Scientist: The target is the translationally-controlled tumor protein homolog from Sordariomycetes.

Its sequence is: MLIYKDIITDDEIISDSYDLKLVDGIVYEADCAMITEGAVTVDTGANASAEEAEEGLEDAEVKVNNIVHSFRLQSTSFDKKGYLAYLKGYMKAVKAGLQAKGAPAEEITAFEKGAQTYVKEKLLPNFKDFEFYTGESMNPDGMIVLLNYREDGVTPYVVVWKHGLSEMKV

The starting minibinder is: KKLSKKERKKLKKKIKKEIKKKLREERRNVSDEDDEELLFAIIDFVFAMAADNGGITIDGLLEIAVAFYLALLKASQ

This is the structural model for those sequences.
């Protein structure tokens, strides 16, 4: 199994236990699922009947995004100006990381051009539809994981920058 | 290739004026404070990315910055 870690913060962001689809050579997308957290027991998962189906139990059953929960991603917010300011610093840090590990010039150029294109064509036109998450550390300099919904309006998906990730085999 | 800090600042101001001119010609202006700050953030972002690439033309920078600004205006609805 591969764990993908933020090259800046070392936070665990996502893993290959999810179906990661490379989009435009620049981001991975992964569909999420809403799961029940509350009173669920991780040992057996068979104790749902104990919930007694009353209001107090309903408060104990919380629907959570499986990827956000599994990697302890932390919700945050941006306006357009703040996001562009953040992204400028982030892209520079990712480029520096690519250079430090000796990435080919072609990869660095593809990252810069692909990121510009993604932001211009996908992110900015739909900015109000995106939700934003930091990694577990809540470090503001690290990757901001994007979350949006598929055209069906109900299937959440996350977007992570391919070049901002390192792999850890476990 | 890479522009000096002074040259970049001067070029950013030129691009800002050209974007405002193009928007006025098309039906829109940058009249409120939030739109002005957003325009500056777009210009600063595009410049940082282009400077890292090197070799992009002034016309290319202008075109990218205008496209970014129009995309953000559409998203503000």
């Amino acid at each position: 199994m591969l764990i993908y870690k933020d090259i800046i913060t070392d936070d665990e962001i996502i893993s290959d236990s999810y179906d990661l689809k490379l989009v435009d050579g620049i981001v991975y997308e992964a569909d999420c699922a809403m799961i029940t957290e509350g009173a669920v027991t991780v040992d057996t998962g068979a104790n749902a009947s104990a919930e007694e189906a009353e209001e107090g139990l309903e408060d104990a059953e919380v629907k959570v995004n499986n990827i956000v929960h599994s990697f302890r991603l932390q919700s945050t917010s941006f306006d357009k100006k703040g996001y562009l300011a953040y992204l400028k610093g982030y892209m520079k840090a990712v480029k520096a990381g690519l250079q430090a590990k000796g990435a080919p010039a072609e990869e660095i150029t593809a990252f810069e051009k692909g990121a510009q294109t993604y932001v211009k064509e996908k992110l900015l036109p739909n900015f109000k539809d995106f939700e934003f998450y930091t990694g577990e550390s809540m470090n503001p300099d690290g990757m901001i994981v994007l979350l949006n919904y598929r055209e069906d309006g109900v299937t959440p998906y996350v977007v992570v920058w391919k070049h901002g990730l390192s792999e850890m085999k476990v | 290739k890479k522009l000096s800090k002074k040259e970049r600042k001067k070029l950013k101001k030129k691009i800002k004026k050209e974007i405002k001119k193009k928007l006025r010609e098309e039906r829109r202006n940058v009249s409120d404070e939030d739109d002005e700050e957003l325009l500056f953030a777009i210009i600063d972002f595009v410049f940082a990315m282009a400077a890292d690439n090197g070799g992009i033309t002034i016309d290319g920078l202008l075109e990218i910055a205008v496209a970014f600004y129009l995309a953000l205006l559409k998203a503000s609805q």

Every structure and binding outcome we discuss is computed, not measured in an experiment.

What happens in the first variant, with binder substitutions Leu38 to Lys and Phe68 to Leu?

Colleague: The pair is predicted to be harmful. In the starting design, Leu38 lies against target Lys80 and Lys81, and Phe68 against target Gln116, Val119, Lys120 and Leu124. The variant cannot be placed reliably on the target, so its contacts are unknown. A positive charge beside two lysines could be unfavorable, as could shrinking a well-connected aromatic side chain. We keep the starting design.

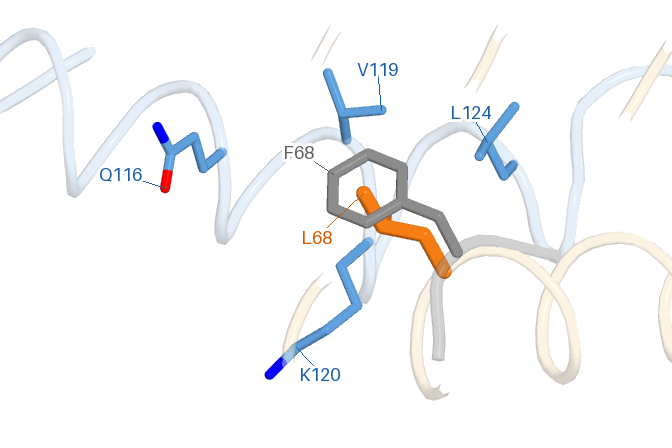
Binder Phe68 to Leu near target Gln116, Val119, Lys120 and Leu124, with the old side chain gray, the new one orange and target residues blue. Throughout, dashed lines are the polar contacts of just the one model drawn; the text follows the consensus of the predictions, so the two can differ.

Scientist: What about Glu37 to Tyr with Ala67 to Asp?

Colleague: Predicted binding is reduced. Binder Glu37, in helix 2, originally forms a salt bridge with target Lys81, and Ala67, in helix 3, rests against target Lys120. Again there is no trustworthy model of the new complex. Tyrosine cannot keep the charge pairing, and aspartate tends to destabilize helices, so either might contribute.

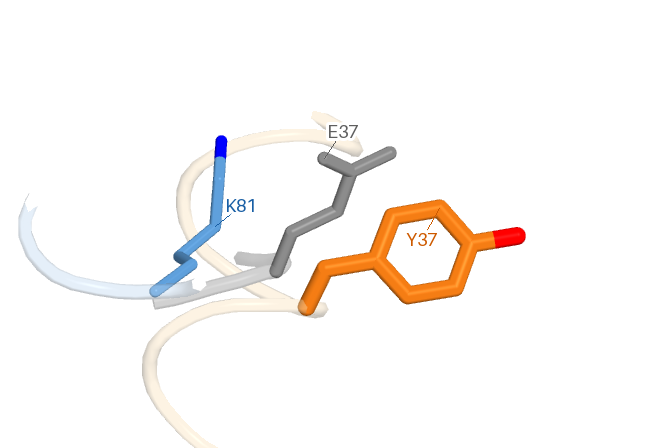
Binder Glu37 to Tyr beside target Lys81.

Scientist: And Ile42 to Tyr with Asp44 to Tyr?

Colleague: These are predicted to weaken binding. Both sit in binder helix 2, where Ile42 only grazes target Leu84 and Asp44 grazes target Lys88. Two large rings may be hard to fit, and a negative charge near a lysine is lost, but the variant's placement is too uncertain to tell. The starting design stays.

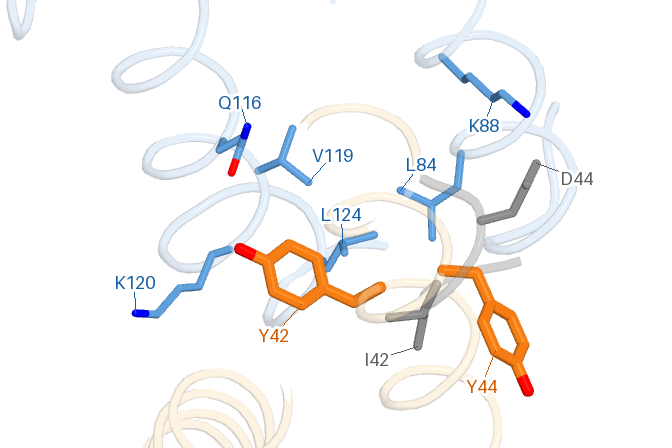
Binder Ile42 to Tyr and Asp44 to Tyr, with target Leu84, Lys88, Gln116, Val119, Lys120 and Leu124.

Scientist: How does Ala41 to Tyr with Ala75 to Ser fare?

Colleague: It is predicted to strengthen binding. Binder Tyr41 keeps the alanine's contacts with target Lys81 and Leu84 and extends to Ala85. Binder Ser75 still meets target Pro125, while adding Phe127 and a hydrogen bond to Lys80. Broader coverage of the target helix and a small polar group by its loop could both help, though their effects can't be separated. This becomes the best design so far.

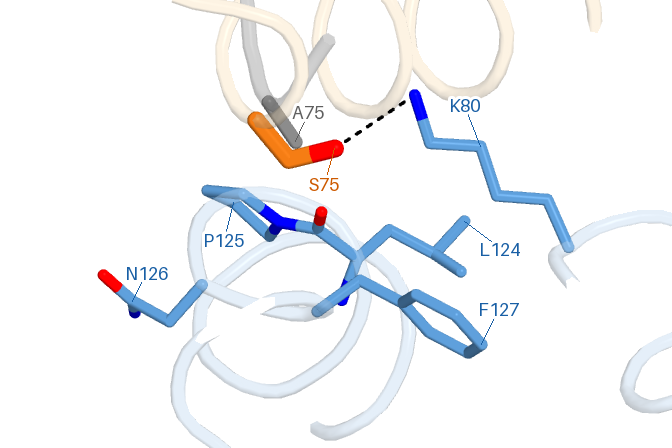
Binder Ala75 to Ser among target Lys80, Leu124, Pro125, Asn126 and Phe127.

Scientist: From there, what does Ser76 to Asp do?

Colleague: It is predicted to be helpful. Near the end of binder helix 3, the serine makes a hydrogen bond to target Lys80, whereas the aspartate forms salt bridges with both Lys80 and Lys128. Binder Phe45 loses contact with target Leu84, but a negative charge between two lysines seems to outweigh that. As the only substitution, Asp76 earns the credit and is carried forward.

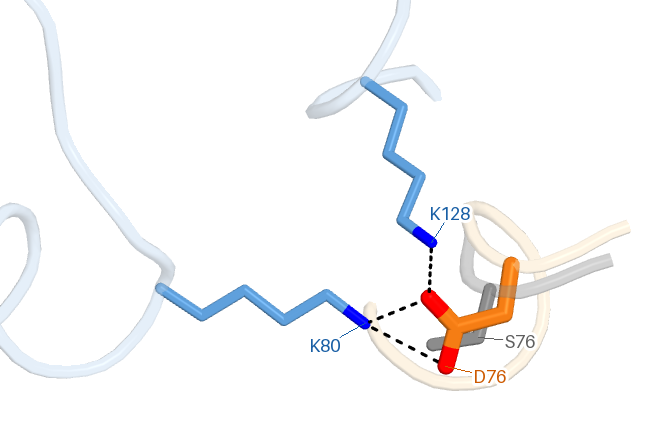
Binder Ser76 to Asp with target Lys80 and Lys128.

Scientist: Does Ala50 to Ser make a difference?

Colleague: Predicted binding is essentially unchanged. Binder Ala50, in helix 2, has no lasting contact with the target, and serine adds a hydrogen bond to target Gln116. Such a bond may gain little because both groups could bond to water instead. Alanine stays.

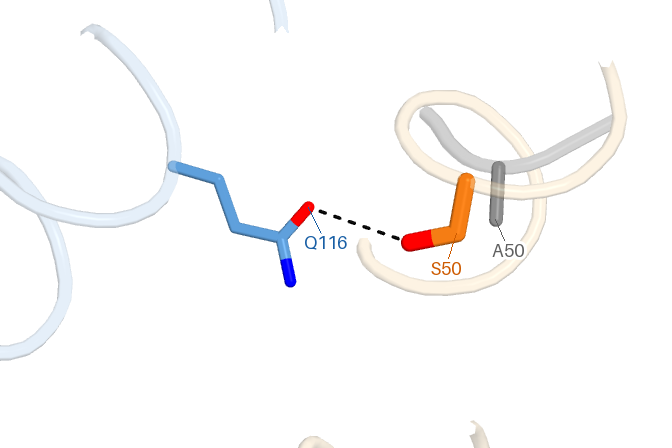
Binder Ala50 to Ser beside target Gln116.

Scientist: What about Ile64 to Val?

Colleague: That is predicted to be harmless, with no real gain. Isoleucine in binder helix 3 sits against target Gln116, and the shorter valine only brushes it. That contact appears to count for little, and the substitution isn't kept.

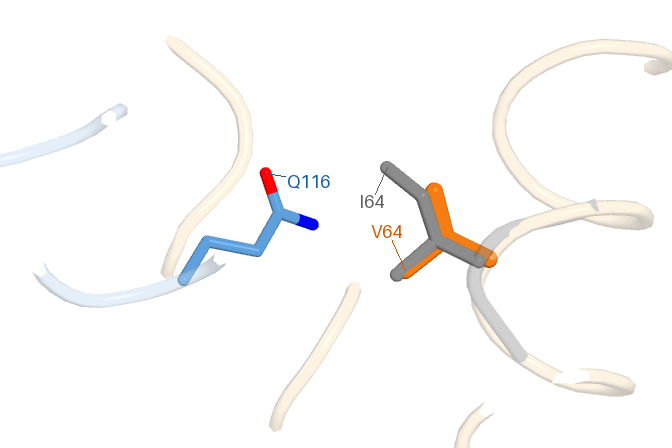
Binder Ile64 to Val beside target Gln116.

Scientist: And Asp44 to Glu?

Colleague: Predicted binding stays about level. In the best design so far, binder Asp44 both lies against target Lys88 and forms a salt bridge with it. Glutamate keeps the bridge with less close packing, while binder Phe45 picks up target Val119. Either acid seems to serve, so aspartate remains.

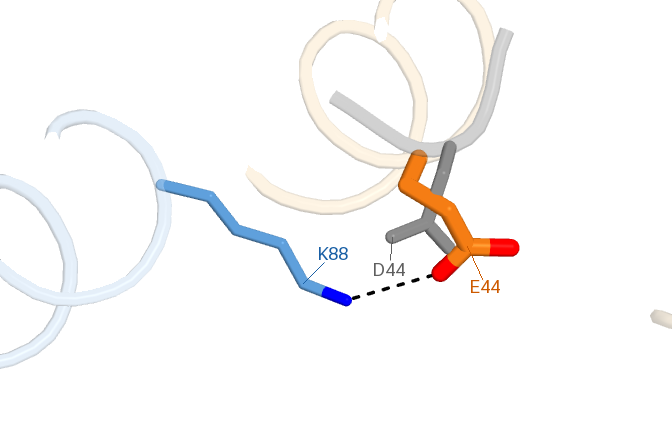
Binder Asp44 to Glu beside target Lys88.

Scientist: Next is Asp34 to Tyr with Ile64 to Met. What comes of it?

Colleague: Predicted binding is improved. Binder Asp34, in a loop, gives up its salt bridge with target Lys81, and the tyrosine finds no stable partner, but neighboring Asp35 takes over the bridge. Binder Met64 only skims target Gln116. Elsewhere, binder Phe45 regains target Leu84, and binder Phe68 loses target Gln116. The new side chains' own contacts don't explain the gain, which may be indirect. Both go into the best design so far.

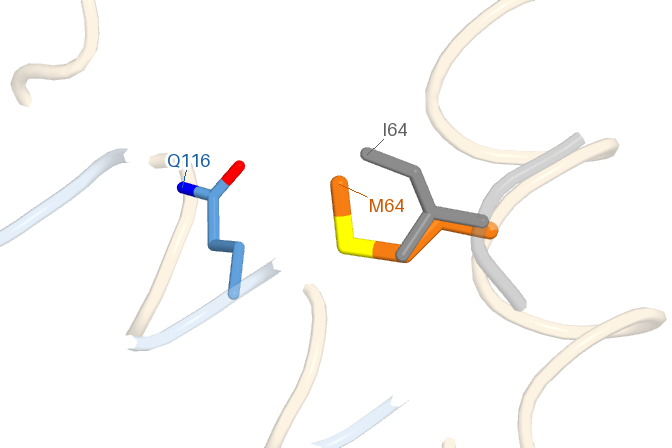
Binder Ile64 to Met beside target Gln116.

Scientist: What happens with Ala48 to Leu and Ala50 to Ser?

Colleague: This variant is predicted to weaken binding. Binder Leu48 keeps the alanine's contact with target Lys88 and adds Lys92, while binder Ser50 again bonds to target Gln116. Binder Phe45 trades target Leu84 for Met91, binder Met49 meets target Glu112, and binder Asp52 comes close to that same negative residue. Since Ser50 alone was neutral in an earlier design, suspicion falls on the leucine, whose bulk may shift helix 2. Neither is kept.

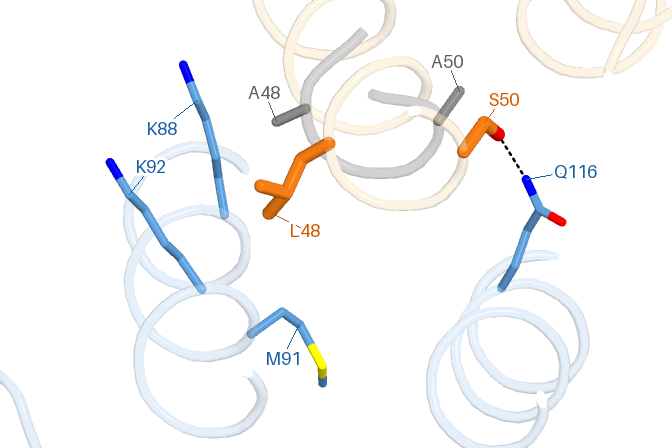
Binder Ala48 to Leu and Ala50 to Ser, with target Lys88, Met91, Lys92 and Gln116.

Scientist: How about Asp44 to Glu again, now with Asn53 to Ile?

Colleague: Together they are predicted to be harmless, but no better. Binder Glu44 preserves the salt bridge with target Lys88. In a binder loop, Asn53 lightly touches target Gln116, and isoleucine makes only glancing contact with target Glu112, Lys113 and Gln116. That polar patch probably offers little to a hydrophobic side chain. The design stays as it is.

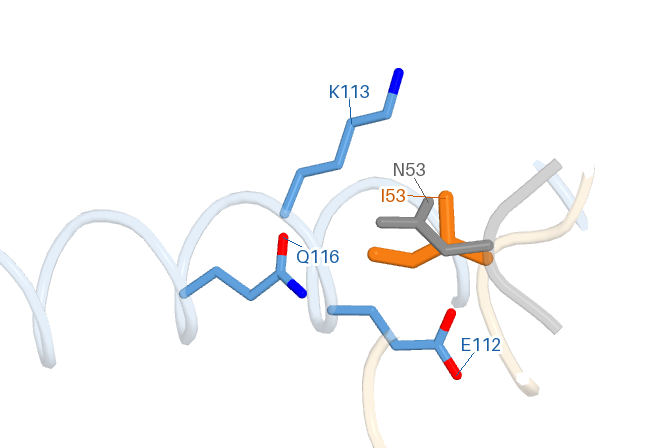
Binder Asn53 to Ile near target Glu112, Lys113 and Gln116.

Scientist: And Leu38 to Ile with Tyr41 to Leu?

Colleague: There is little change in predicted binding. Binder Ile38 adds target Lys80 to the existing Lys81 contact, and binder Leu41 covers target Lys81, Leu84 and Ala85 as the tyrosine does. Among other shifts, binder Ile42 replaces Phe45 against target Leu84, and binder Asp44 loses its salt bridge. Gains and losses may cancel, and the ring at 41 looks dispensable in this combination. We retain Leu38 and Tyr41.

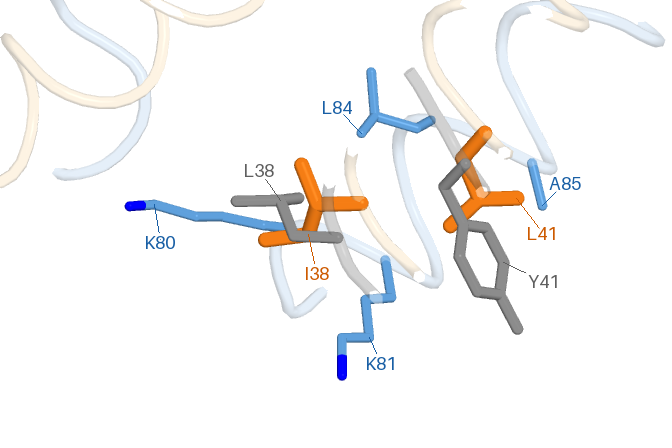
Binder Tyr41 to Leu and Leu38 to Ile, with target Lys80, Lys81, Leu84 and Ala85.

Scientist: What if Tyr41 to Leu comes with Ala51 to Val?

Colleague: That pairing is predicted to be harmful. Binder Leu41 now reaches target Lys81 and Leu84 but not Ala85, and neither residue at binder position 51 engages the target consistently. Ile42 again replaces Phe45 at target Leu84 and the Asp44 bridge goes, while binder Met64 and Phe68 gain target Gln116. Leu41 was tolerated with Ile38, so it can't simply be blamed. Valine's poorer fit to a helix might matter, but the contacts don't settle it. Both are dropped.

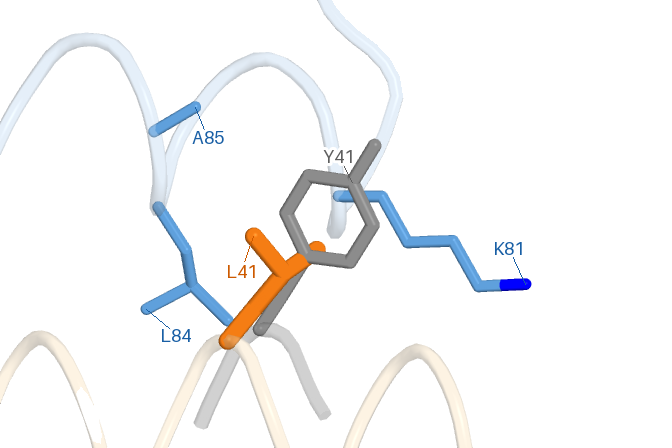
Binder Tyr41 to Leu with target Lys81, Leu84 and Ala85.

Scientist: What does Asp52 to Glu do?

Colleague: It leaves predicted binding about the same. Binder Asp52, in the loop after helix 2, forms a salt bridge with target Lys95 that glutamate doesn't maintain. A backbone hydrogen bond appears between binder Ser75 and target Pro125. Either that compensates or the bridge contributes little. Asp52 stays.

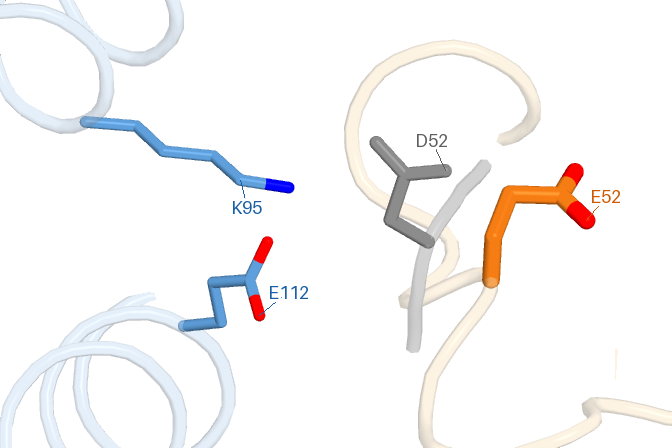
Binder Asp52 to Glu near target Lys95 and Glu112.

Scientist: And Asp35 to Glu with Leu72 to Ile?

Colleague: Predicted binding is sharply reduced. Binder Glu35 loses the salt bridge to target Lys81. Binder Leu72 touches target Lys80, Leu124 and Phe127, with a backbone hydrogen bond to Lys80, and isoleucine loses both that bond and Phe127. Binder Ala71 also loses target Leu124, and Ser75 loses Phe127. New contacts from binder Tyr34, Phe45 and Met49 apparently don't compensate. Isoleucine branches closer to the backbone and may unseat helix 3, though the lost bridge could matter too. Neither is adopted.

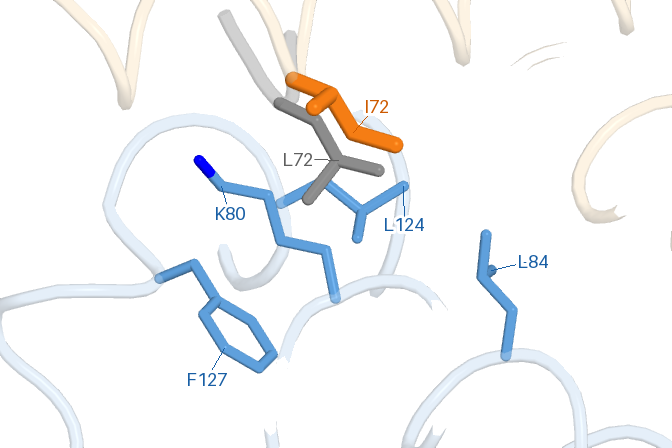
Binder Leu72 to Ile among target Lys80, Leu84, Leu124 and Phe127.

Scientist: What about Tyr41 to Leu with Ser75 to Glu?

Colleague: This is predicted to weaken binding greatly. Binder Leu41 retains the tyrosine's target partners. Binder Glu75 keeps target Pro125 but exchanges Phe127 for Asn126 and Lys128, without forming a salt bridge. Binder Leu72 loses Phe127 too, although Met49 and Met64 gain target Glu112 and Gln116, respectively. The long, charged glutamate may disrupt the fit at the target loop, but it isn't tested alone. This variant is also set aside.

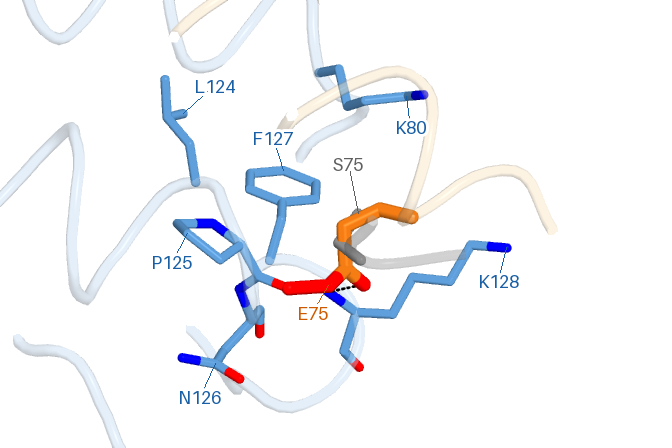
Binder Ser75 to Glu among target Lys80, Leu124, Pro125, Asn126, Phe127 and Lys128.

Scientist: Which design is best overall?

Colleague: The one carrying Asp34 to Tyr, Ala41 to Tyr, Ile64 to Met, Ala75 to Ser and Ser76 to Asp. Its predicted binding is far better than the starting design's, and its interface is modelled with confidence.

Its sequence is: KKLSKKERKKLKKKIKKEIKKKLREERRNVSDEYDEELLFYIIDFVFAMAADNGGITIDGLLEMAVAFYLALLKSDQ

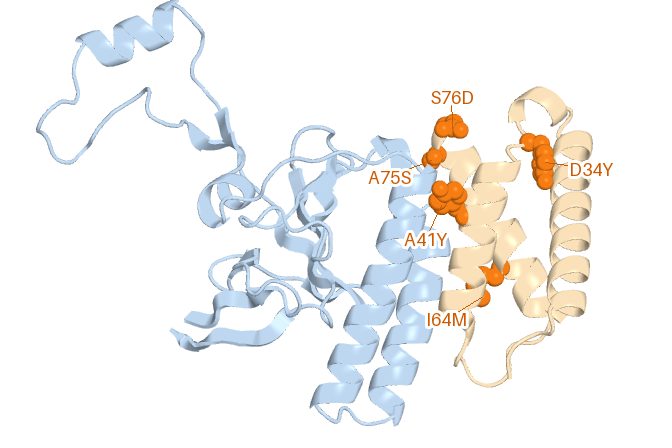
The final complex, with the target pale blue, the binder pale orange and side chains that differ from the start as orange spheres.

Scientist: So what does this target want from a binder?

Colleague: The predictions favor two helices with hydrophobic contacts bordered by acids. On binder helix 2, Leu38 and Tyr41 cover the target stretch from Lys81 to Ala85, Phe45 meets target Leu84, Leu87 and Lys88, and Met49 reaches target Met91. On helix 3, Phe68 and Leu72 cover target Val119, Lys120, Leu124 and Phe127. Small side chains appear to suit binder positions 48, 67, 71 and 75.

Among the acids, the clearest evidence is for binder Asp76, between target Lys80 and Lys128. Binder Asp35 and Glu37 pair with target Lys81, and either Asp or Glu at 44 pairs with target Lys88. Single substitutions at binder positions 50, 52 and 64 make little predicted difference.

The predictions argue against a positive charge at binder position 38, a smaller residue at 68, tyrosine at 37, 42 or 44, and extra bulk at 48 or 75, though each warning comes from paired substitutions. Above all, they favor keeping binder positions 72 and 75 against target Phe127, a contact both positions lose in the two largest predicted setbacks.